# Tuning a nanobody against a bacterial SMI1/KNR4 family protein

Target, an SMI1/KNR4 family protein: MIPTYWRNFITVNDIIGCDFEVSEEDDLSQLGADMRIMSIEQCISEATECYPGIVALKEGYVPVAMCLAGSGDYYYIKTTEGENGSLYRVYHDAVDGNHIASSGIEKVLNRYVSLL

Starting nanobody, numbered sequentially along the chain: QVQLQESGGGLVQAGGSLRLSCAASGNTSSIHLTGWYRQAPGKERELVASINSNGIKVYADSVKGRFTISRDNAKNTVYLQMNSLKPEDTAVYYCAALVLTPGIPVRLPPSAMDYWGQGTQVTVSS

In silico complex, binder last:
Amino acid sequence: MIPTYWRNFITVNDIIGCDFEVSEEDDLSQLGADMRIMSIEQCISEATECYPGIVALKEGYVPVAMCLAGSGDYYYIKTTEGENGSLYRVYHDAVDGNHIASSGIEKVLNRYVSLL
Amino acid sequence: QVQLQESGGGLVQAGGSLRLSCAASGNTSSIHLTGWYRQAPGKERELVASINSNGIKVYADSVKGRFTISRDNAKNTVYLQMNSLKPEDTAVYYCAALVLTPGIPVRLPPSAMDYWGQGTQVTVSS
């Protein structure tokens, strides 16, 4: 469920547990992002034991970084986009029935590799 | 082919603020990442903050919340705003630039950097 290309990205670059800040100007959602890269175990726990992760997983979104701002709006990748994919914010209250509301997901970076 | 010039250092009382500037010249379009490092007497040079060409910022734990790195692309200048300064922040501060290679770990050792400035002294009195 956590793609091999993401596992390689965090392992090769040794970024598990590292913090990244994206300014409001550079965040495509204009909110700013302050994140910590999760371990694979943390990603799996967030995707299988927590909302919105449980619902997001059904739509191909997997959580990859925790929010350091205290909002609970974690950062995700969309697995259908592959290794050139975007980094997203999924709001903690994004679940609308059995879906993630379209307003509950916003792009932060066009490509998650831009973190490096 | 890149030259870096630091400015803005000086003497300041604890709790005060300083703003350091790193002006880049030469082949500045090749710069992928600019970082501030510091070296206190008897200690190793350590990363303080960095900003990459995509605007992604990293901070040392000891300065997070007090220091802010920013960039003005029109002036080819990177800034370090230092607030709530402590005597422990006393050091020579160096600007450094990395020209190559996406995928280098964000906790960059000094040996990874391609270009260095000459340094600027920051002294925080109690």
């Amino acid at each position: 469920m956590i793609p091999t290309y993401w596992r390689n990205f965090i392992t090769v670059n040794d970024i598990i547990g590292c913090d990244f800040e994206v300014s409001e100007e550079d965040d495509l959602s204009q909110l700013g992002a302050d994140m910590r890269i999760m371990s694979i175990e943390q990603c799996i726990s967030e995707a299988t034991e927590c909302y919105p992760g449980i619902v997001a997983l059904k739509e191909g979104y997997v959580p990859v970084a925790m929010c350091l701002a205290g909002s609970g709006d974690y950062y995700y990748i969309k697995t259908t986009e592959g290794e050139n994919g975007s980094l997203y914010r999924v709001y903690h209250d994004a679940v609308d029935g059995n879906h993630i509301a379209s307003s509950g997901i916003e792009k932060v970076l066009n490509r998650y590799v831009s973190l490096l | 082919q890149v030259q870096l010039q630091e400015s803005g250092g000086g003497l300041v009382q604890a709790g005060g603020s300083l703003r350091l500037s790193c002006a880049a010249s030469g082949n500045t379009s090749s710069i992928h990442l600019t970082g501030w490092y510091r070296q206190a007497p008897g200690k190793e040079r350590e990363l303080v903050a960095s900003i990459n060409s995509n605007g992604i910022k990293v901070y040392a734990d000891s300065v997070k919340g007090r220091f802010t790195i920013s960039r003005d692309n029109a002036k080819n200048t990177v800034y370090l705003q230092m607030n709530s300064l402590k005597p422990e922040d006393t050091a020579v501060y160096y600007c450094a630039a990395l020209v190559l290679t996406p995928g280098i770990p964000v906790r960059l050792p000094p040996s990874a950097m391609d270009y260095w400035g000459q340094g600027t002294q920051v002294t925080v009195s109690s």

All structures here are computed rather than measured, so read every effect on binding as a prediction.

## Variant 1

With Asn54→Ser and Gly55→Arg, the binding outlook is likely very negative. In the starting design, CDR2's Asn54 rests against target Ser114 and hydrogen-bonds to its backbone, while Gly55 grazes target Glu21 and Asp26. The variant has no reliable docking position. Serine may be too short for the bond, or arginine may strain a loop that relies on glycine's flexibility. The starting design remains the current lead.

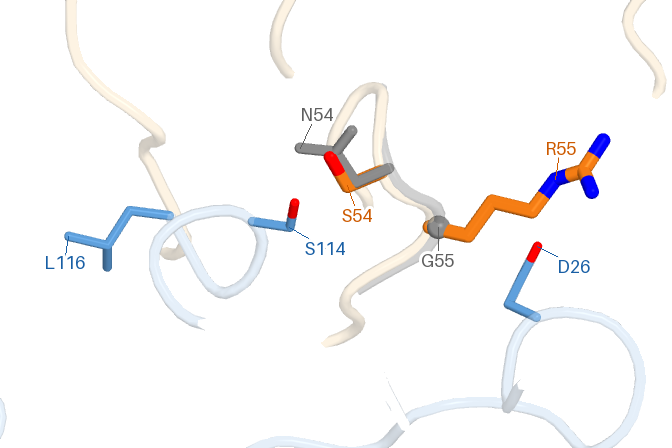
Asn54→Ser and Gly55→Arg overlaid on the earlier pose near target Asp26, Ser114 and Leu116, with old side chains gray, new ones orange and target residues blue. In every panel, a dashed line is a polar contact in that particular model; the description keeps to bonds found in a majority of the models.

## Variant 2

Following Asn52→Ser, the modeled complex shows severely impaired binding. This CDR2 asparagine hydrogen-bonds to the backbone of target Ser114 and Leu116, at the end of the target chain. With serine, the nanobody cannot be placed convincingly, probably because a short hydroxyl cannot span the same groups as the amide. Asn52 stays.

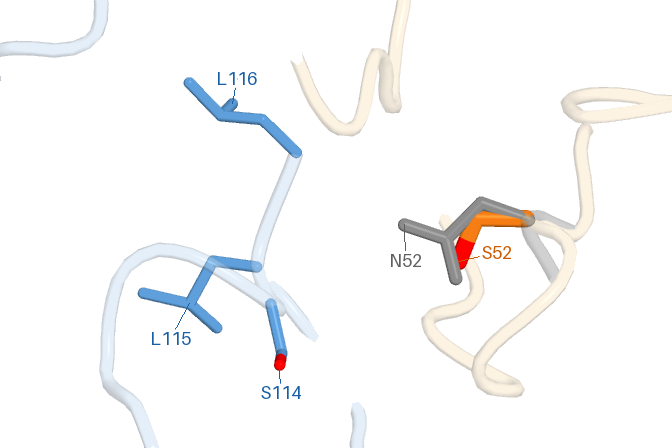
Asn52→Ser overlaid on the earlier pose, beside target Ser114, Leu115 and Leu116.

## Variant 3

Given Gly103→His, the model expects greatly diminished binding. Gly103, in CDR3, only brushes target Asn13, yet the variant finds no dependable pose. The loop may need glycine's backbone freedom or lack room for a ring. The substitution is dropped.

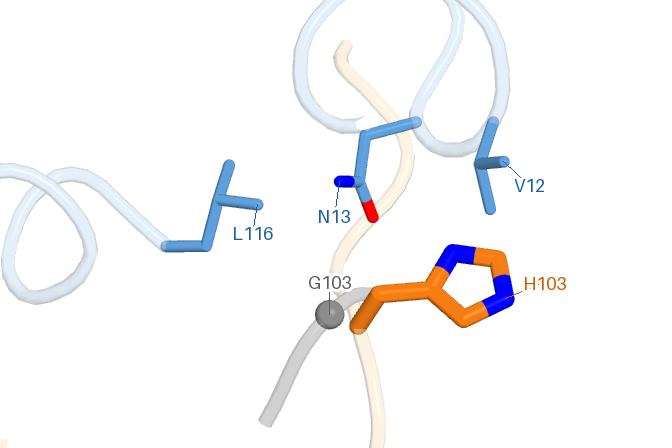
Gly103→His overlaid on the earlier pose, near target Val12, Asn13 and Leu116.

## Variant 4

Under Tyr59→Lys and Ile104→Val, predicted binding to the target is better. In CDR2, Tyr59 makes only glancing contact with target Glu21, whereas lysine forms a salt bridge with it. In CDR3, Ile104 skims target Asn13 and Leu116, and valine skims only the leucine. The charge pair may help, though the substitutions are not tested separately. Both enter the current lead.

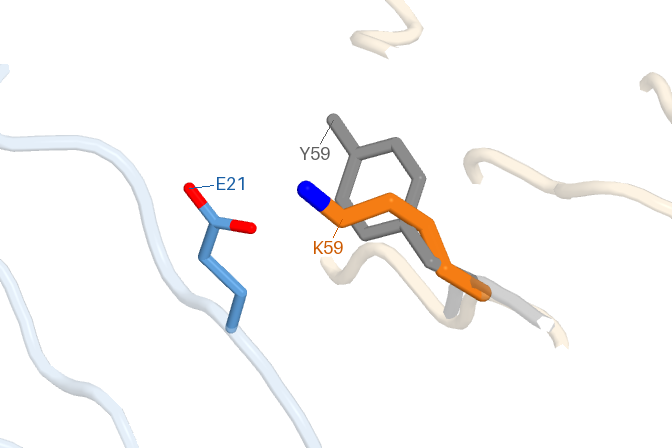
Tyr59→Lys beside target Glu21.

## Variant 5

For Thr28→Val and Arg107→Leu, the binding outlook is likely positive. Position 28, in CDR1, has no lasting target contact either way. In the current lead, CDR3's Arg107 forms a salt bridge with target Asp14 and hydrogen-bonds to its backbone; leucine instead nestles against target Val12.

In the nanobody framework, Asp61 no longer sits near the like-charged target Asp19, and Lys64 loses its salt bridge to that residue while gaining contact with target Arg36. Hydrophobic packing and reduced repulsion may outweigh the lost bonds, though neither substitution can take sole credit. Both carry forward.

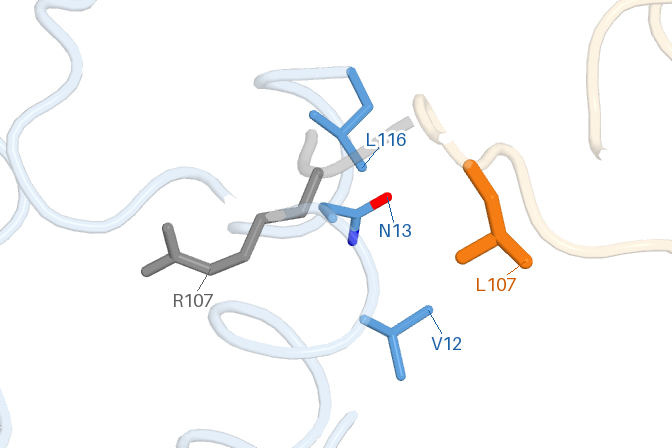
Arg107→Leu near target Val12, Asn13 and Leu116, with the old binder overlaid on the new pose.

## Variant 6

After Val58→Ala, the modeled complex shows sharply impaired binding. CDR2's Val58 lies against target Phe20, and the alanine variant has no trustworthy pose. Trimming the side chain may weaken that packing in this particular sequence, but the contacts cannot establish the cause. The current lead is unchanged.

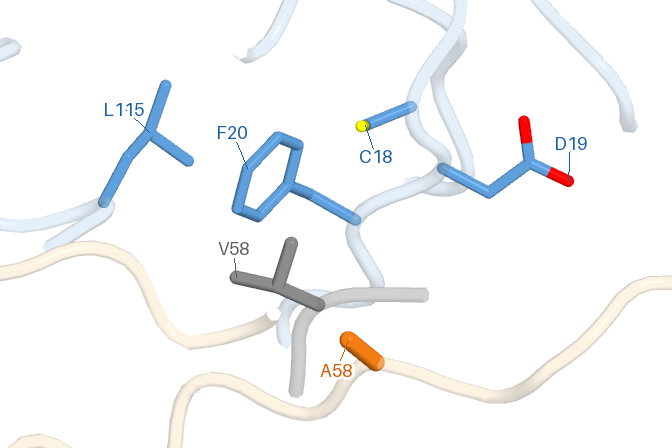
Val58→Ala near target Cys18, Asp19, Phe20 and Leu115.

## Variant 7

Given Thr101→Ile, the model expects much weaker binding. Neither side chain at this CDR3 position steadily touches the target, so any effect is presumably indirect, perhaps through loop shape. Farther along the loop, Leu108 loses its backbone hydrogen bond to target Asn13, and Pro109 loses contact with that residue too. Nanobody Asp61 also returns to the vicinity of target Asp19. New hydrogen bonds from CDR2's Asn52 and Asn54 to the target backbone apparently fail to compensate, and Thr101 stays.

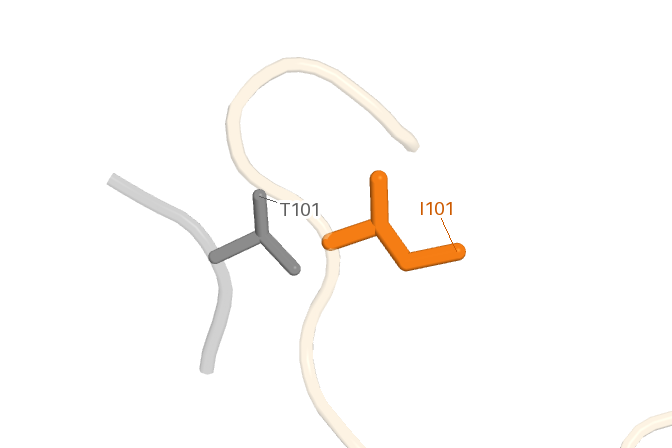
Thr101→Ile, with no target residue close enough to be drawn.

## Variant 8

Under Val58→Asn, predicted binding is better. Asparagine keeps the contact with target Phe20, so this position need not be strictly hydrophobic. Elsewhere in the nanobody, CDR1's His32 settles against target Leu116, while Pro109 leaves target Asn13. These shifts do not clearly explain the gain. Asn58 joins the current lead.

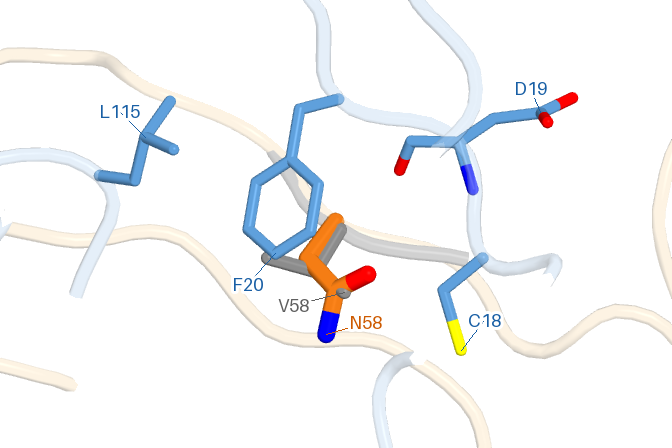
Val58→Asn near target Cys18, Asp19, Phe20 and Leu115.

## Variant 9

Leu107→Phe has a likely negative binding outlook. In the current lead, Leu107 only lightly touches target Val12 and Asn13, and phenylalanine presses more fully against Val12. Extra contact does not help here, perhaps because a rigid ring fits less comfortably than leucine's branched chain. Leucine stays.

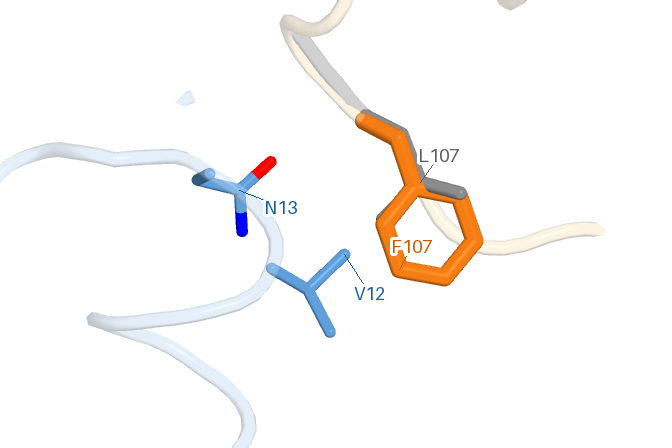
Leu107→Phe beside target Val12 and Asn13.

## Variant 10

Following Asn54→Gln, Val106→Ser and Leu108→Gly, the modeled complex shows severely impaired binding. Asn54 now merely grazes target Asp26 and Ser114. The CDR3 pair does more: Val106 and Leu108 both lean on target Leu116, and Leu108 also contacts target Asn13 and hydrogen-bonds to it through the backbone.

No credible pose emerges for the variant. Stripping hydrophobic cover from target Leu116 is a plausible cause, although glutamine could contribute. None of the three is kept.

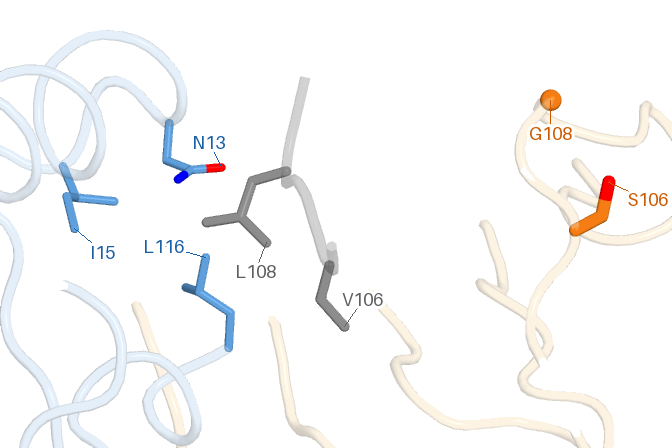
Leu108→Gly and Val106→Ser overlaid on the earlier pose, near target Asn13, Ile15 and Leu116.

## Variant 11

Given Lys57→Arg and Lys59→Leu, the model expects greatly diminished binding. CDR2's Lys57 rests against target Glu21, and their backbones are hydrogen-bonded. Arginine preserves that bond and adds a salt bridge. Lys59, however, makes a backbone-to-backbone bond with target Asp19 in the current lead, while leucine only brushes Asp19 and Glu21. Pairing with this target strand may matter more than an added charge pair. Both lysines stay.

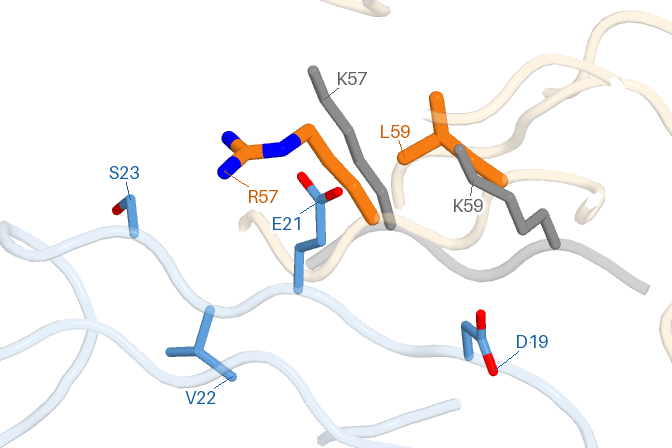
Lys57→Arg and Lys59→Leu beside target Asp19, Glu21, Val22 and Ser23.

## Variant 12

Under Leu107→Gly, predicted binding is far worse. Leucine's light touch on target Val12 disappears, leaving only a faint contact with target Asn13. Nanobody Lys57, Lys64 and Leu108 also lose their packing against target Glu21, Arg36 and Asn13, respectively. Glycine may loosen CDR3 enough to shift the whole interface. With phenylalanine also disfavored, a medium-sized side chain looks suitable, and Leu107 stays.

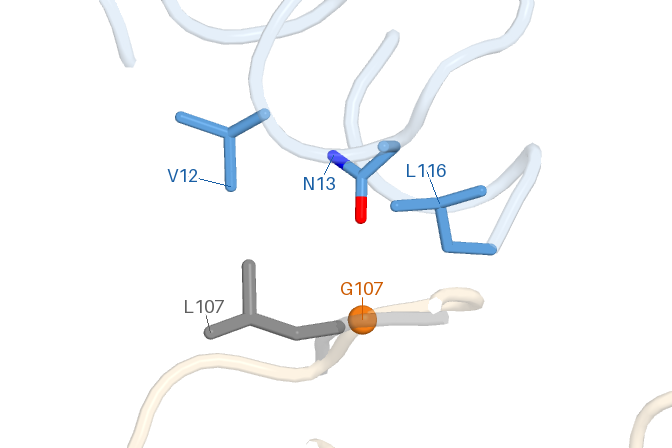
Leu107→Gly near target Val12, Asn13 and Leu116.

## Variant 13

For Asn58→Ala, Lys59→Tyr and Asp114→Asn, the binding outlook is likely positive. Ala58 maintains contact with target Phe20. The restored Tyr59 keeps the backbone bond to target Asp19 and lays its side chain against target Glu21, as Lys57 gives up its packing there. Nanobody position 114, in CDR3, has no lasting target contact before or after.

Elsewhere in CDR3, Leu107 settles onto target Val12, and Pro109 replaces Leu108 in packing against target Asn13. Alanine at 58 fared badly in variant 6, so its effect seems to depend on the surrounding sequence, possibly on neighboring Tyr59. No single substitution can be credited, and all three enter the current lead.

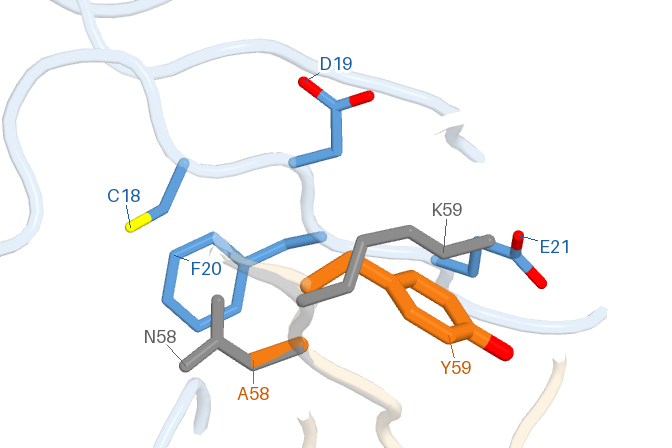
Lys59→Tyr and Asn58→Ala beside target Cys18, Asp19, Phe20 and Glu21.

## Variant 14

After Tyr59→Gly and Leu108→Ile, the modeled complex shows impaired binding. Gly59 retains the backbone bond to target Asp19 but loses the packing against target Glu21. Ile108 preserves leucine's contacts with target Asn13 and Leu116 and also reaches target Ile15.

Nanobody Asn54 regains its bond to target Ser114, and Lys57 its packing with Glu21. However, Lys64 and Pro109 leave target Arg36 and Asn13, and framework Asp61 again approaches the like-charged Asp19. Losing the tyrosine ring may be the main cost, but this is not isolated. Neither substitution is kept.

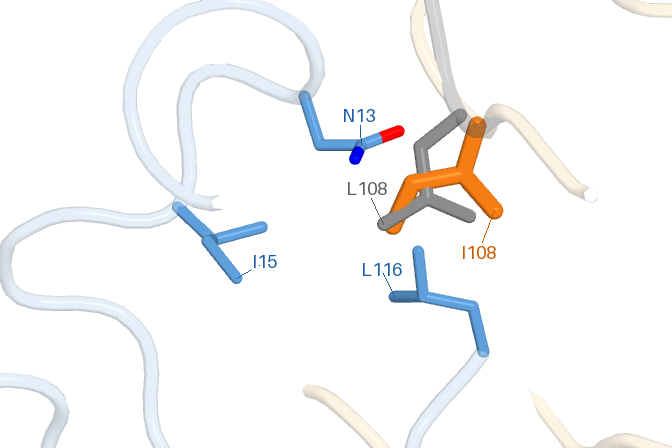
Leu108→Ile near target Asn13, Ile15 and Leu116.

## Variant 15

Given His32→Tyr and Val104→Arg, the model expects much weaker binding. CDR1's His32 sits against target Leu116 and hydrogen-bonds to its backbone, while CDR3's Val104 has no steady target contact. The variant cannot be docked reliably. Tyrosine may be too long for histidine's spot, though arginine could also disturb CDR3. Both are discarded.

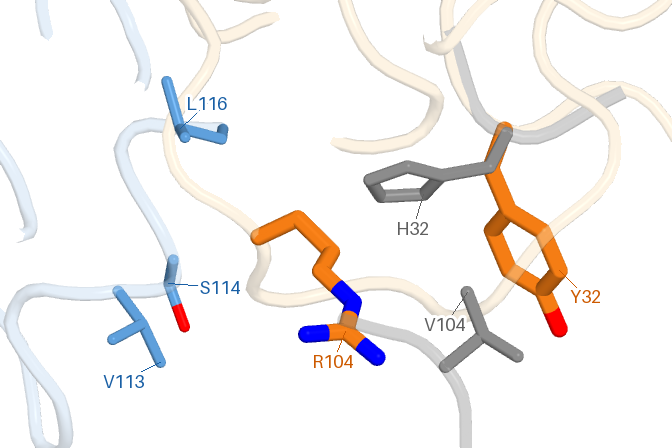
His32→Tyr and Val104→Arg overlaid on the earlier pose, near target Val113, Ser114 and Leu116.

## Variant 16

Under Ile56→Arg, predicted binding is far worse. CDR2's Ile56 tucks into a hydrophobic patch formed by target Val22, Leu109 and Leu115. With arginine, no convincing pose remains, probably because a long, charged side chain is costly to bury there. Ile56 stays.

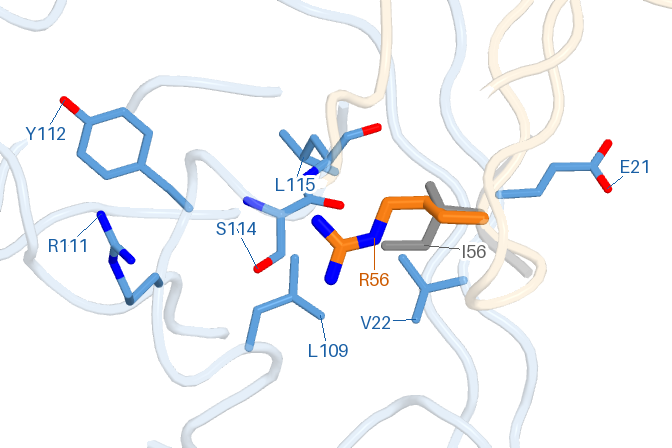
Ile56→Arg overlaid on the earlier pose, with target residues including Val22, Leu109 and Leu115.

## The final design

Variant 13 is the best overall, with predicted binding far better than the starting design's. It carries Thr28→Val, Val58→Ala, Ile104→Val, Arg107→Leu and Asp114→Asn, and position 59 is back to tyrosine.

Final sequence: QVQLQESGGGLVQAGGSLRLSCAASGNVSSIHLTGWYRQAPGKERELVASINSNGIKAYADSVKGRFTISRDNAKNTVYLQMNSLKPEDTAVYYCAALVLTPGVPVLLPPSAMNYWGQGTQVTVSS

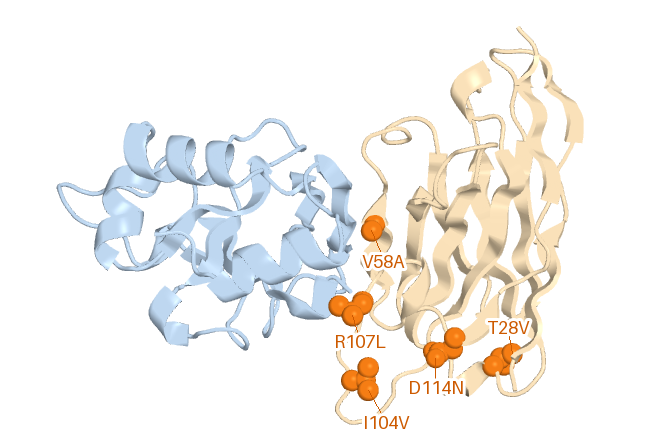
The final complex, with the target pale blue, the binder pale orange and side chains that differ from the start as orange spheres.

## What this target wants

At the end of the target chain, the predictions favor hydrogen-bonding side chains for the backbone of Ser114 through Leu116, supplied by nanobody Asn52 and His32. They also favor hydrophobic cover for target Leu116 from nanobody Val106 and Leu108.

Along the target strand from Asp19 to Val22, they favor backbone pairing through nanobody positions 57 and 59, with Tyr59 against target Glu21. Nanobody Ile56 supplies the nonpolar side chain for the neighboring patch. Position 58 meets target Phe20 with a small or medium side chain, the best choice depending on context.

At target Val12 and Asn13, the predictions favor a medium aliphatic residue at nanobody position 107, supported by the Leu108 backbone and Pro109.

They argue against shortening nanobody Asn52, putting arginine at 56, using glycine or phenylalanine at 107, or replacing Thr101 and Gly103 with bulkier residues, even though those two have little target contact. An added salt bridge is no guarantee of better predicted binding.